The target is a copper-exporting ATPase/copper chaperone from the Chryseobacterium group, or possibly one domain of it. Its binding site comprises a cysteine-bearing loop, the helix that follows, a neighboring strand and loop, and the C-terminal tail.

Target sequence: MNQIVSIKGMTCGGCVKSVEKALSTIEGVQEVSVTLNPPQADLQAAQTVTDQQINKALSAAGDYRVTTTEDNEPKKSAGSCCG

Starting antibody Fv: VH: QVQLVESGGGVVQPGRSLRLSCAASGFTFSDYWMHWVRQTPDRGLEWVAIILYDGDEKFYADSVKGRFTISRDNYKNTLYLQMNSLRAEDTAVYFCARAWVDTTGHNPPDYWGQGTLVTVSS VL: DIQMTQSPSTLSASVGDRVTITCRASQSIDDYLAWYQQKPGKAPKLLIYKASDLQTGVPSRFSGSGSGTEFTLTISGLQPDDFVTYYCLQDFGPLTFGQGTKVEIK

Here is the predicted structure of the unmutated complex.
Amino acid sequence: MNQIVSIKGMTCGGCVKSVEKALSTIEGVQEVSVTLNPPQADLQAAQTVTDQQINKALSAAGDYRVTTTEDNEPKKSAGSCCG
Amino acid sequence: QVQLVESGGGVVQPGRSLRLSCAASGFTFSDYWMHWVRQTPDRGLEWVAIILYDGDEKFYADSVKGRFTISRDNYKNTLYLQMNSLRAEDTAVYFCARAWVDTTGHNPPDYWGQGTLVTVSS
Amino acid sequence: DIQMTQSPSTLSASVGDRVTITCRASQSIDDYLAWYQQKPGKAPKLLIYKASDLQTGVPSRFSGSGSGTEFTLTISGLQPDDFVTYYCLQDFGPLTFGQGTKVEIK
């Protein structure tokens, strides 16, 4: 089952690798493909992965989030590979 | 015909502010990441800031964090750099530059403006 | 930050010569490396991106190679307009540039 989500916070090639690694840790995720244009992740998993699961994994890797939820939190660059 | 034209440079005293503008034409401005990069004879080229497509995401070099703010107006096709609390080491030619980002995140600036000189001195 | 070290800082050559400029990254940057040309008083101009891809409109005498930590720009058959300064740039992380290589006529 494939699922595409938009990702904020990715500003370089190193960010792509960090996000791929983080999303690969989600229970049930089999394959992850991340791009910067468009800025998104394509997830292959046994069941649909929730935005909450995705954001939890992303926040552990850095200042990354799914764009389908609009938050007013200040953007942090700490923990990402890009300035 | 791609054009990027910087303006707003000048001579200011330390601690003062300047706002740089970069007028864009000849391409779809909102499809590109935009950078500010500065240059001096002794320090060479130094990246300053980046702003993504619709302006939601911005990043700064450590040397300017908290003092400079990058912004863009996609309706006016204009990039801005608000420079507060200026220091002598901020003296440089400031370039705006656009970058097309490929699927794997290669984002080298592919067109640069002519630059505008900022001089910070007493 | 990823440091980029160019060598040499200056090189002397004649019209028609083949020259190479090297750029070394402080960590692996895969192929996230670009080369720029800058004429005095002008903005940098993109020559090469993705380590080896020629930018549209750039003459084929310019070529790039390398991956990981070591990269080269080769200019085959130097022309009068090529006696200017060259910079490498990494775009793997926050952008950083080499210190530049000035190519001078001998």

Binder residues are marked HC (heavy chain) or LC (light chain), and unmarked residues belong to the target. Numbering runs sequentially along each chain. All complexes here are models, and the outcomes are predicted from them rather than measured.

## Mutant 1

HC E57A+F59Y+T104S and LC G93T are applied to the starting design. HC Glu57 lies against Lys8 and hydrogen-bonds to the Gly9 backbone, HC Phe59 covers Thr11, and the other two graze Gly13 and Cys12. Predicted binding is reduced. No reliable pose emerges, though alanine plainly cannot supply glutamate's hydrogen bond.

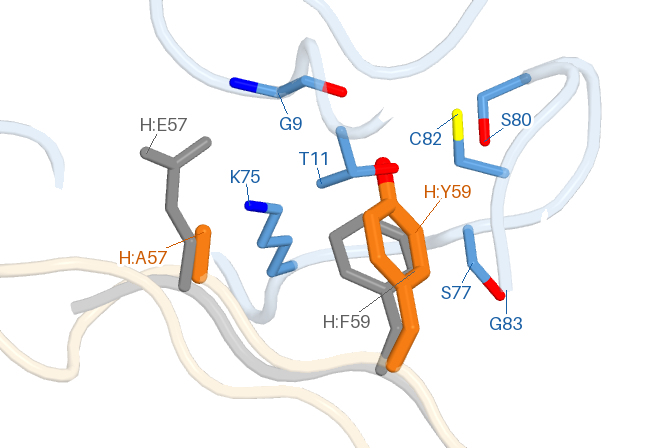
HC F59Y+E57A overlaid on the earlier pose near Gly9 and Thr11, with old side chains gray, new ones orange and target residues blue. The close-ups each come from a single predicted structure, whose polar contacts are dashed; a bond that most other predictions lack is treated as absent in the text.

## Mutant 2

HC L52A+Y53W+G105L and LC G93K replace residues that lightly touch Met10 through Gly13, Leu36 and Asn37. The set is predicted to be very harmful. The complex is uncertain, but long side chains may not fit where two glycines sat.

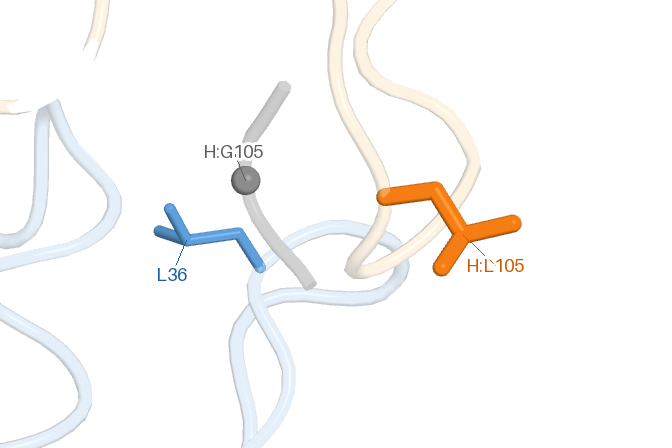
HC G105L beside Leu36, overlaid on the earlier pose.

## Mutant 3

HC W100R changes a tryptophan that brushes Asn37, and LC P94I a proline resting on Cys81. Together they are expected to hurt. Without a dependable pose, the cause stays open.

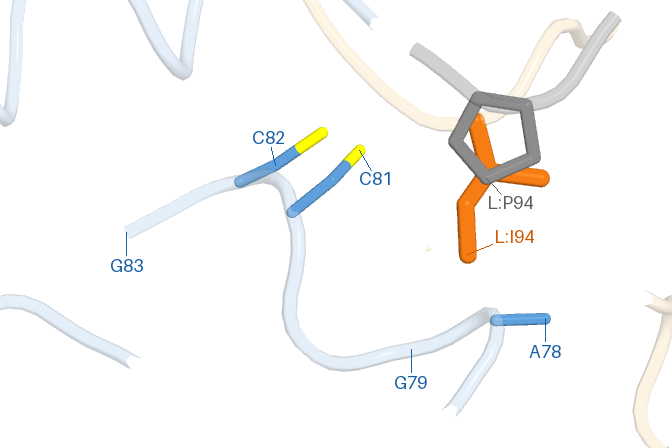
LC P94I near Cys81 and Cys82.

## Mutant 4

HC T103N and LC F92Y alter two backbone hydrogen-bonding positions, the first paired with Leu36, the second with Gly13 and Gly14. Predicted binding is essentially unchanged, and the start remains the running best. The pose shifts: HC Asn103 only grazes Val34, while LC Tyr92 keeps its bonds but loses packing against Lys17.

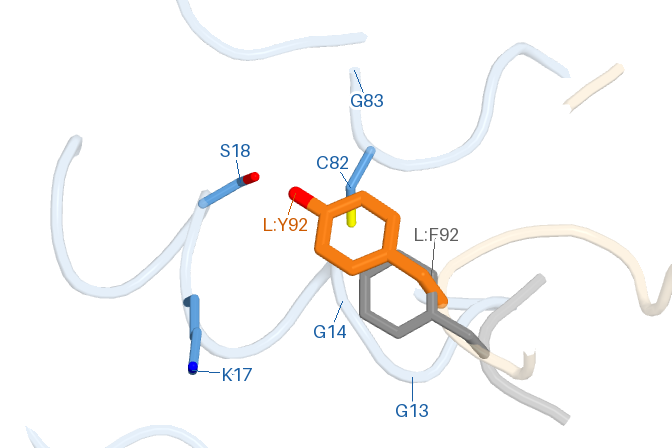
LC F92Y near Gly13, Gly14 and Lys17.

## Mutant 5

HC H106Y+P108Y puts tyrosines at two CDR-H3 positions with no stable target contact. The pair is predicted to boost binding and becomes the running best.

HC Tyr106 merely brushes Leu36, and HC Tyr108 makes no lasting contact. However, HC Val101 now packs against Asn37, and HC Gly105 and HC Asn107 hydrogen-bond to the backbones of Gly13 and Thr11 respectively, while LC Phe92 loses its Gly13 bond. The benefit is probably indirect, through the loop's shape.

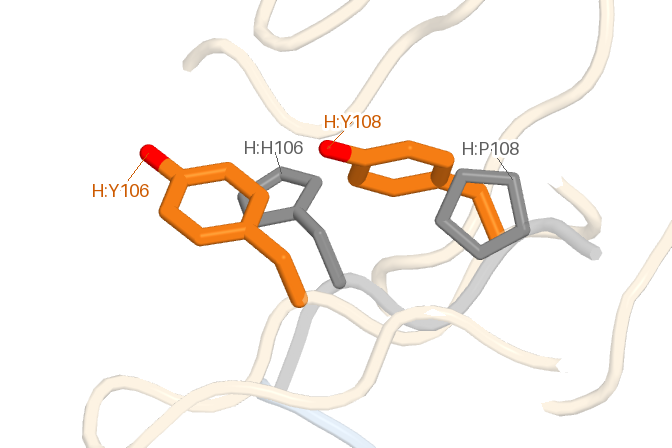
HC H106Y+P108Y, with no target residue near enough to draw.

## Mutant 6

HC T103F replaces a threonine that contacts Thr35 and bonds to the Leu36 backbone, and LC P94Y replaces the proline on Cys81. Predicted binding is sharply reduced. Those contacts persist, but the pose moves, perhaps to accommodate the larger rings.

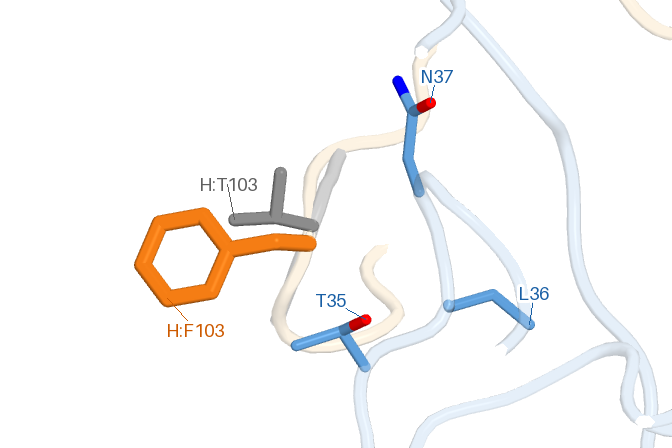
HC T103F near Thr35, Leu36 and Asn37, with the old binder overlaid on the new pose.

## Mutant 7

HC G55L+T103K+Y106P accompanies LC F92Y. In order, the old residues graze Lys75, hold Thr35 and Leu36, brush Leu36, and cover Gly13, Gly14 and Lys17. The combination is predicted to diminish binding. A shifted pose gains hydrogen bonds to Asn37 but loses the one between HC Gly105 and Gly13, possibly because the adjacent proline restricts the backbone.

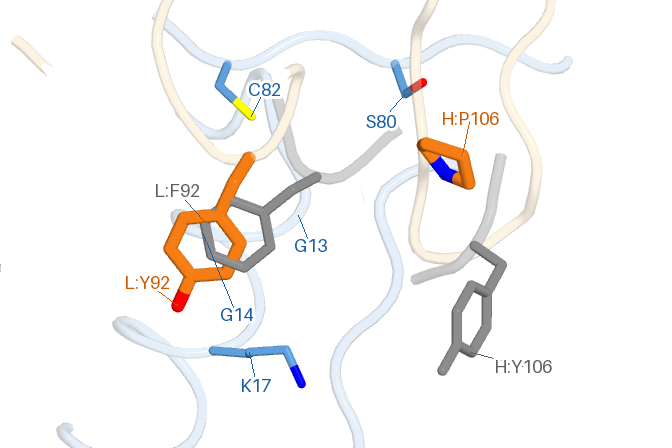
LC F92Y and HC Y106P, with Gly13, Gly14 and Lys17.

## Mutant 8

HC G105F replaces the glycine bonded to Gly13, and LC D91V an aspartate skimming Cys12 and Gly13. This is expected to hurt badly. No trustworthy pose results; a phenyl ring may prevent the two backbones from approaching.

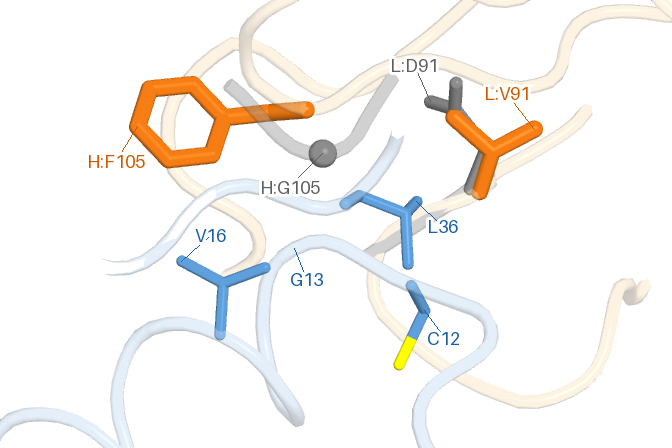
HC G105F and LC D91V overlaid on the earlier pose near Cys12, Gly13 and Val16.

## Mutant 9

HC F59L removes a ring lying across Gly9, Thr11 and Ala78, while LC P94I changes the partner of Cys81. The pair is predicted to be strongly harmful. Its placement is unresolved, but both replacements are hydrophobic, which suggests that shape matters too.

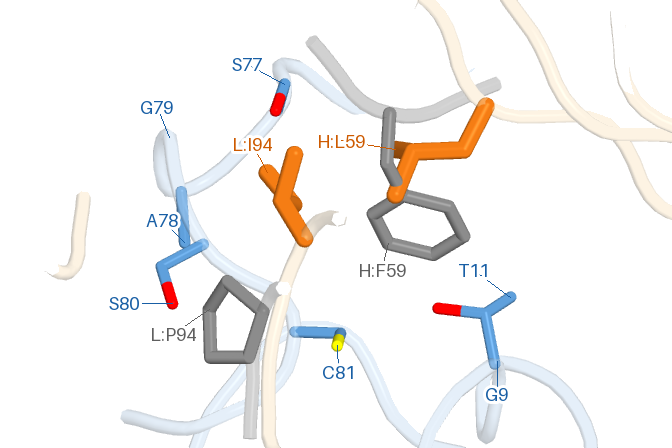
HC F59L and LC P94I near Gly9, Thr11 and Cys81.

## Mutant 10

HC Y53H+W100Y joins LC Y32F+G93R. Beforehand, HC Tyr53 grazes Asn37 and Pro39, HC Trp100 has no stable contact, LC Tyr32 rests on Gly13, and LC Gly93 brushes Cys12 and Cys82. Predicted binding is improved, and all four substitutions enter the running best.

LC Arg93 packs against Gly14 and Cys82, and LC Phe32 stays on Gly13. Neither new HC residue holds the target, but HC Asp102 gains a backbone bond to Asn37 as HC Trp33 leaves Thr11. Arginine's reach may help bridge helix and tail, although its contribution is not isolated.

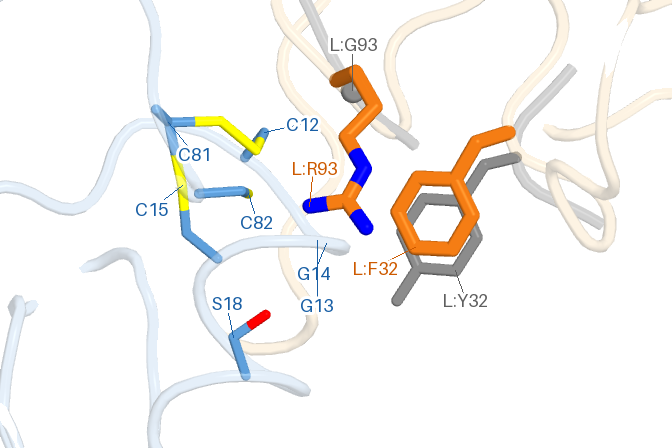
LC G93R+Y32F near Gly13, Gly14 and Cys82.

## Mutant 11

HC W33H+H53F+E57G+T103G replaces the tryptophan on Leu36, a histidine without steady contacts, the glutamate on Lys8 and Gly9, and the threonine on Thr35 and Leu36. It is predicted to diminish binding greatly. The model settles on no clear pose, plausibly because three contacting side chains shrink at once.

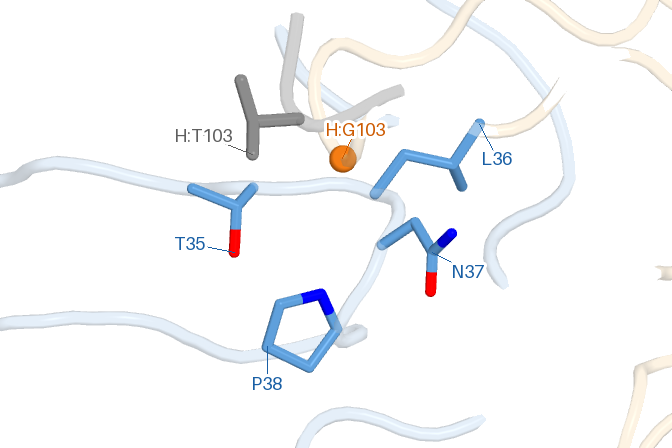
HC T103G overlaid on the earlier pose near Thr35 and Leu36.

## Mutant 12

HC I50V+G105S trims an isoleucine with no lasting contact and enlarges the glycine paired with Gly13. Predicted binding is greatly reduced. HC Ser105 meets Val16 instead, and the backbone bonds from HC Asp102 to Asn37 and HC Thr103 to Leu36 disappear. Even a small side chain here seems to displace the loop.

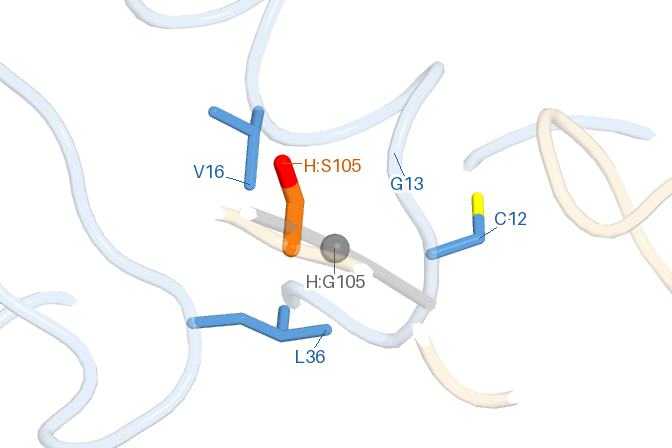
HC G105S near Gly13, Val16 and Leu36.

## Mutant 13

HC D56N+G105T changes the aspartate salt-bridged to Lys8 and the same glycine. The substitutions are expected to hurt severely. Neutral HC Asn56 hydrogen-bonds to Asn72 instead. HC Thr105 keeps the Gly13 bond and touches Val16, but the loop loses its bonds to Asn37 while gaining one to Leu36. Lost charge and loop rearrangement may both contribute.

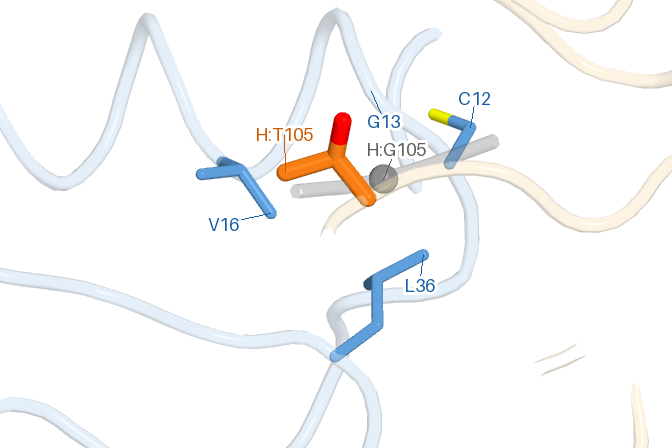
HC G105T near Cys12, Gly13 and Val16.

## Mutant 14

HC F59E+D102E+G105K comes with LC F32Y. The first position covers Gly9 and Thr11, the second bonds to Asn37, and the others contact Gly13. This mutant is predicted to be highly harmful. HC Glu59 turns to Gly79, HC Glu102 only skims Asn37, and HC Lys105 reaches Val16 and Val34. The Lys8 salt bridge and the Leu36 backbone bond vanish, and the new contacts apparently cannot compensate.

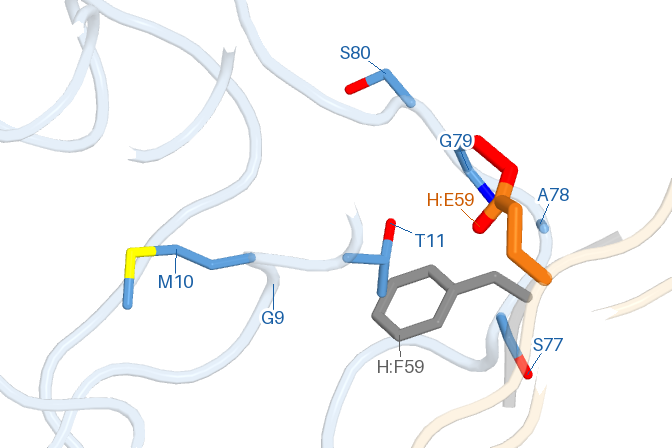
HC F59E near Gly9, Thr11 and Gly79.

## Mutant 15

HC W33F and LC P94I alter the partners of Leu36 and Cys81. Predicted binding is steeply reduced. HC Phe33 still meets Leu36, LC Ile94 moves to Cys82, and LC Arg93 gains hydrogen bonds to Gly14 and Ser18. Losing the Lys8 salt bridge and the bond between HC Asp102 and Asn37 probably outweighs those gains.

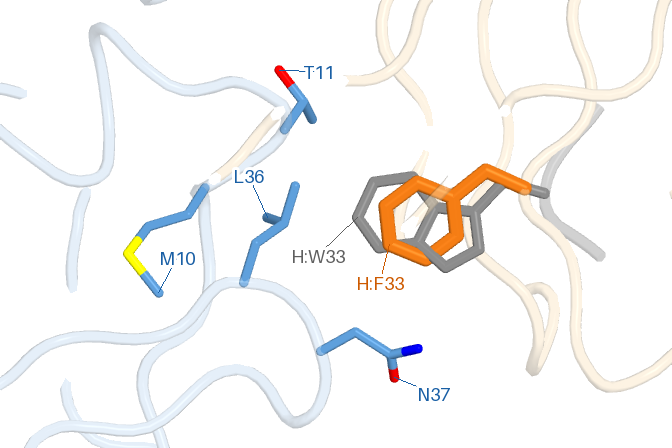
HC W33F near Thr11 and Leu36.

## Mutant 16

HC K58D+F59M+D102L is combined with LC R93V. In order, the old residues brush Ser77 and Ala78, cover Gly9 and Thr11, bond to Asn37, and span Gly14 and Cys82. The set is expected to hurt a great deal. With no credible pose, lost packing is only a possible explanation.

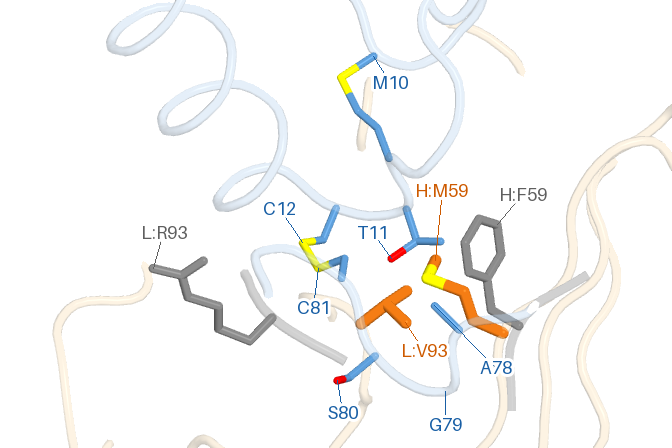
LC R93V and HC F59M overlaid on the earlier pose near Thr11, Cys12 and Cys81.

## Mutant 17

HC D102S+G105N changes the backbone partners of Asn37 and Gly13, and LC F32V+F92M replaces two rings on the start of the helix. They are predicted to diminish binding drastically. The geometry is uncertain, though crowding in CDR-H3 and less aromatic surface could each matter.

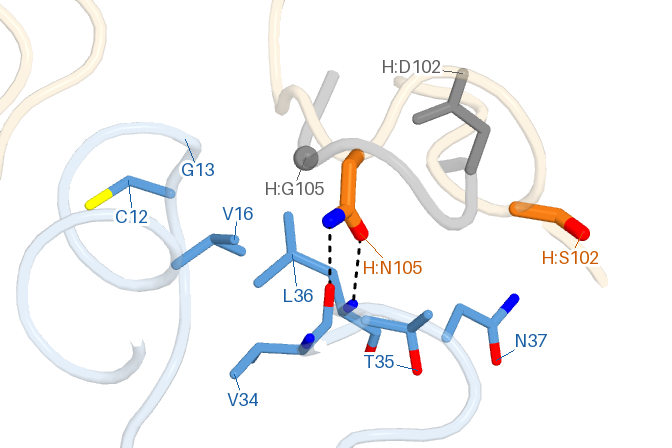
HC G105N+D102S near Gly13, Val16 and Asn37.

## Mutant 18

HC F59Q replaces the ring over Gly9 and Thr11, and LC R93L the arginine against Gly14 and Cys82. Predicted binding is much reduced. No pose is well supported; perhaps glutamine lacks the ring's broad face and leucine the arginine's reach.

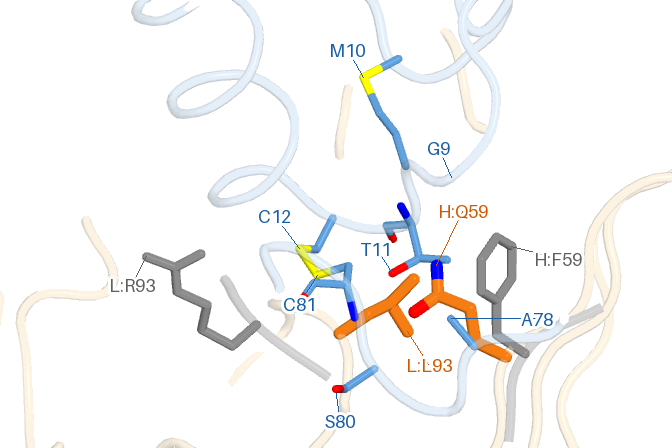
LC R93L and HC F59Q overlaid on the earlier pose near Gly9, Thr11 and Cys81.

## What the target wants

The overall best is mutant 10, carrying HC Y53H+W100Y+H106Y+P108Y and LC Y32F+G93R. Its predicted binding is far better than that of the start, and its interface is modeled with moderate confidence.

Final sequence: VH: QVQLVESGGGVVQPGRSLRLSCAASGFTFSDYWMHWVRQTPDRGLEWVAIILHDGDEKFYADSVKGRFTISRDNYKNTLYLQMNSLRAEDTAVYFCARAYVDTTGYNYPDYWGQGTLVTVSS VL: DIQMTQSPSTLSASVGDRVTITCRASQSIDDFLAWYQQKPGKAPKLLIYKASDLQTGVPSRFSGSGSGTEFTLTISGLQPDDFVTYYCLQDFRPLTFGQGTKVEIK

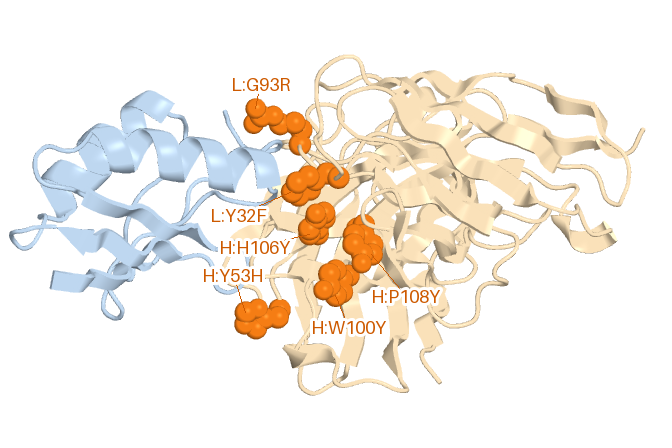
The final complex, with the target pale blue, the binder pale orange and side chains that differ from the start as orange spheres.

The predictions favor a CDR-H3 that meets the target backbone closely. HC residues 101 to 103 use their own backbone to bond with Leu36 and Asn37, HC Gly105 pairs with Gly13, and HC Asn107 bonds to Thr11. Tyrosines at HC 106 and 108 appear to support this arrangement.

Around that loop, they favor aromatic faces: HC Trp33 on Leu36, HC Phe59 on Gly9 and Thr11, and LC Phe32 and LC Phe92 on the helix, whose glycines let rings lie close. Acidic side chains suit the lysines, with HC Asp56 and HC Glu57 at Lys8 and LC Asp30 at Lys17. The tail is met by long LC Arg93 and compact LC Pro94 at its cysteines, and by framework residues HC Tyr60 and HC Lys65 at Gly79.

The predictions argue most consistently against adding a side chain at HC 105 or replacing HC Phe59 or LC Pro94. Mutants that shrink HC Trp33 or remove the acids near Lys8 also fare poorly. Because every mutant combines substitutions, these preferences for single positions remain inferences.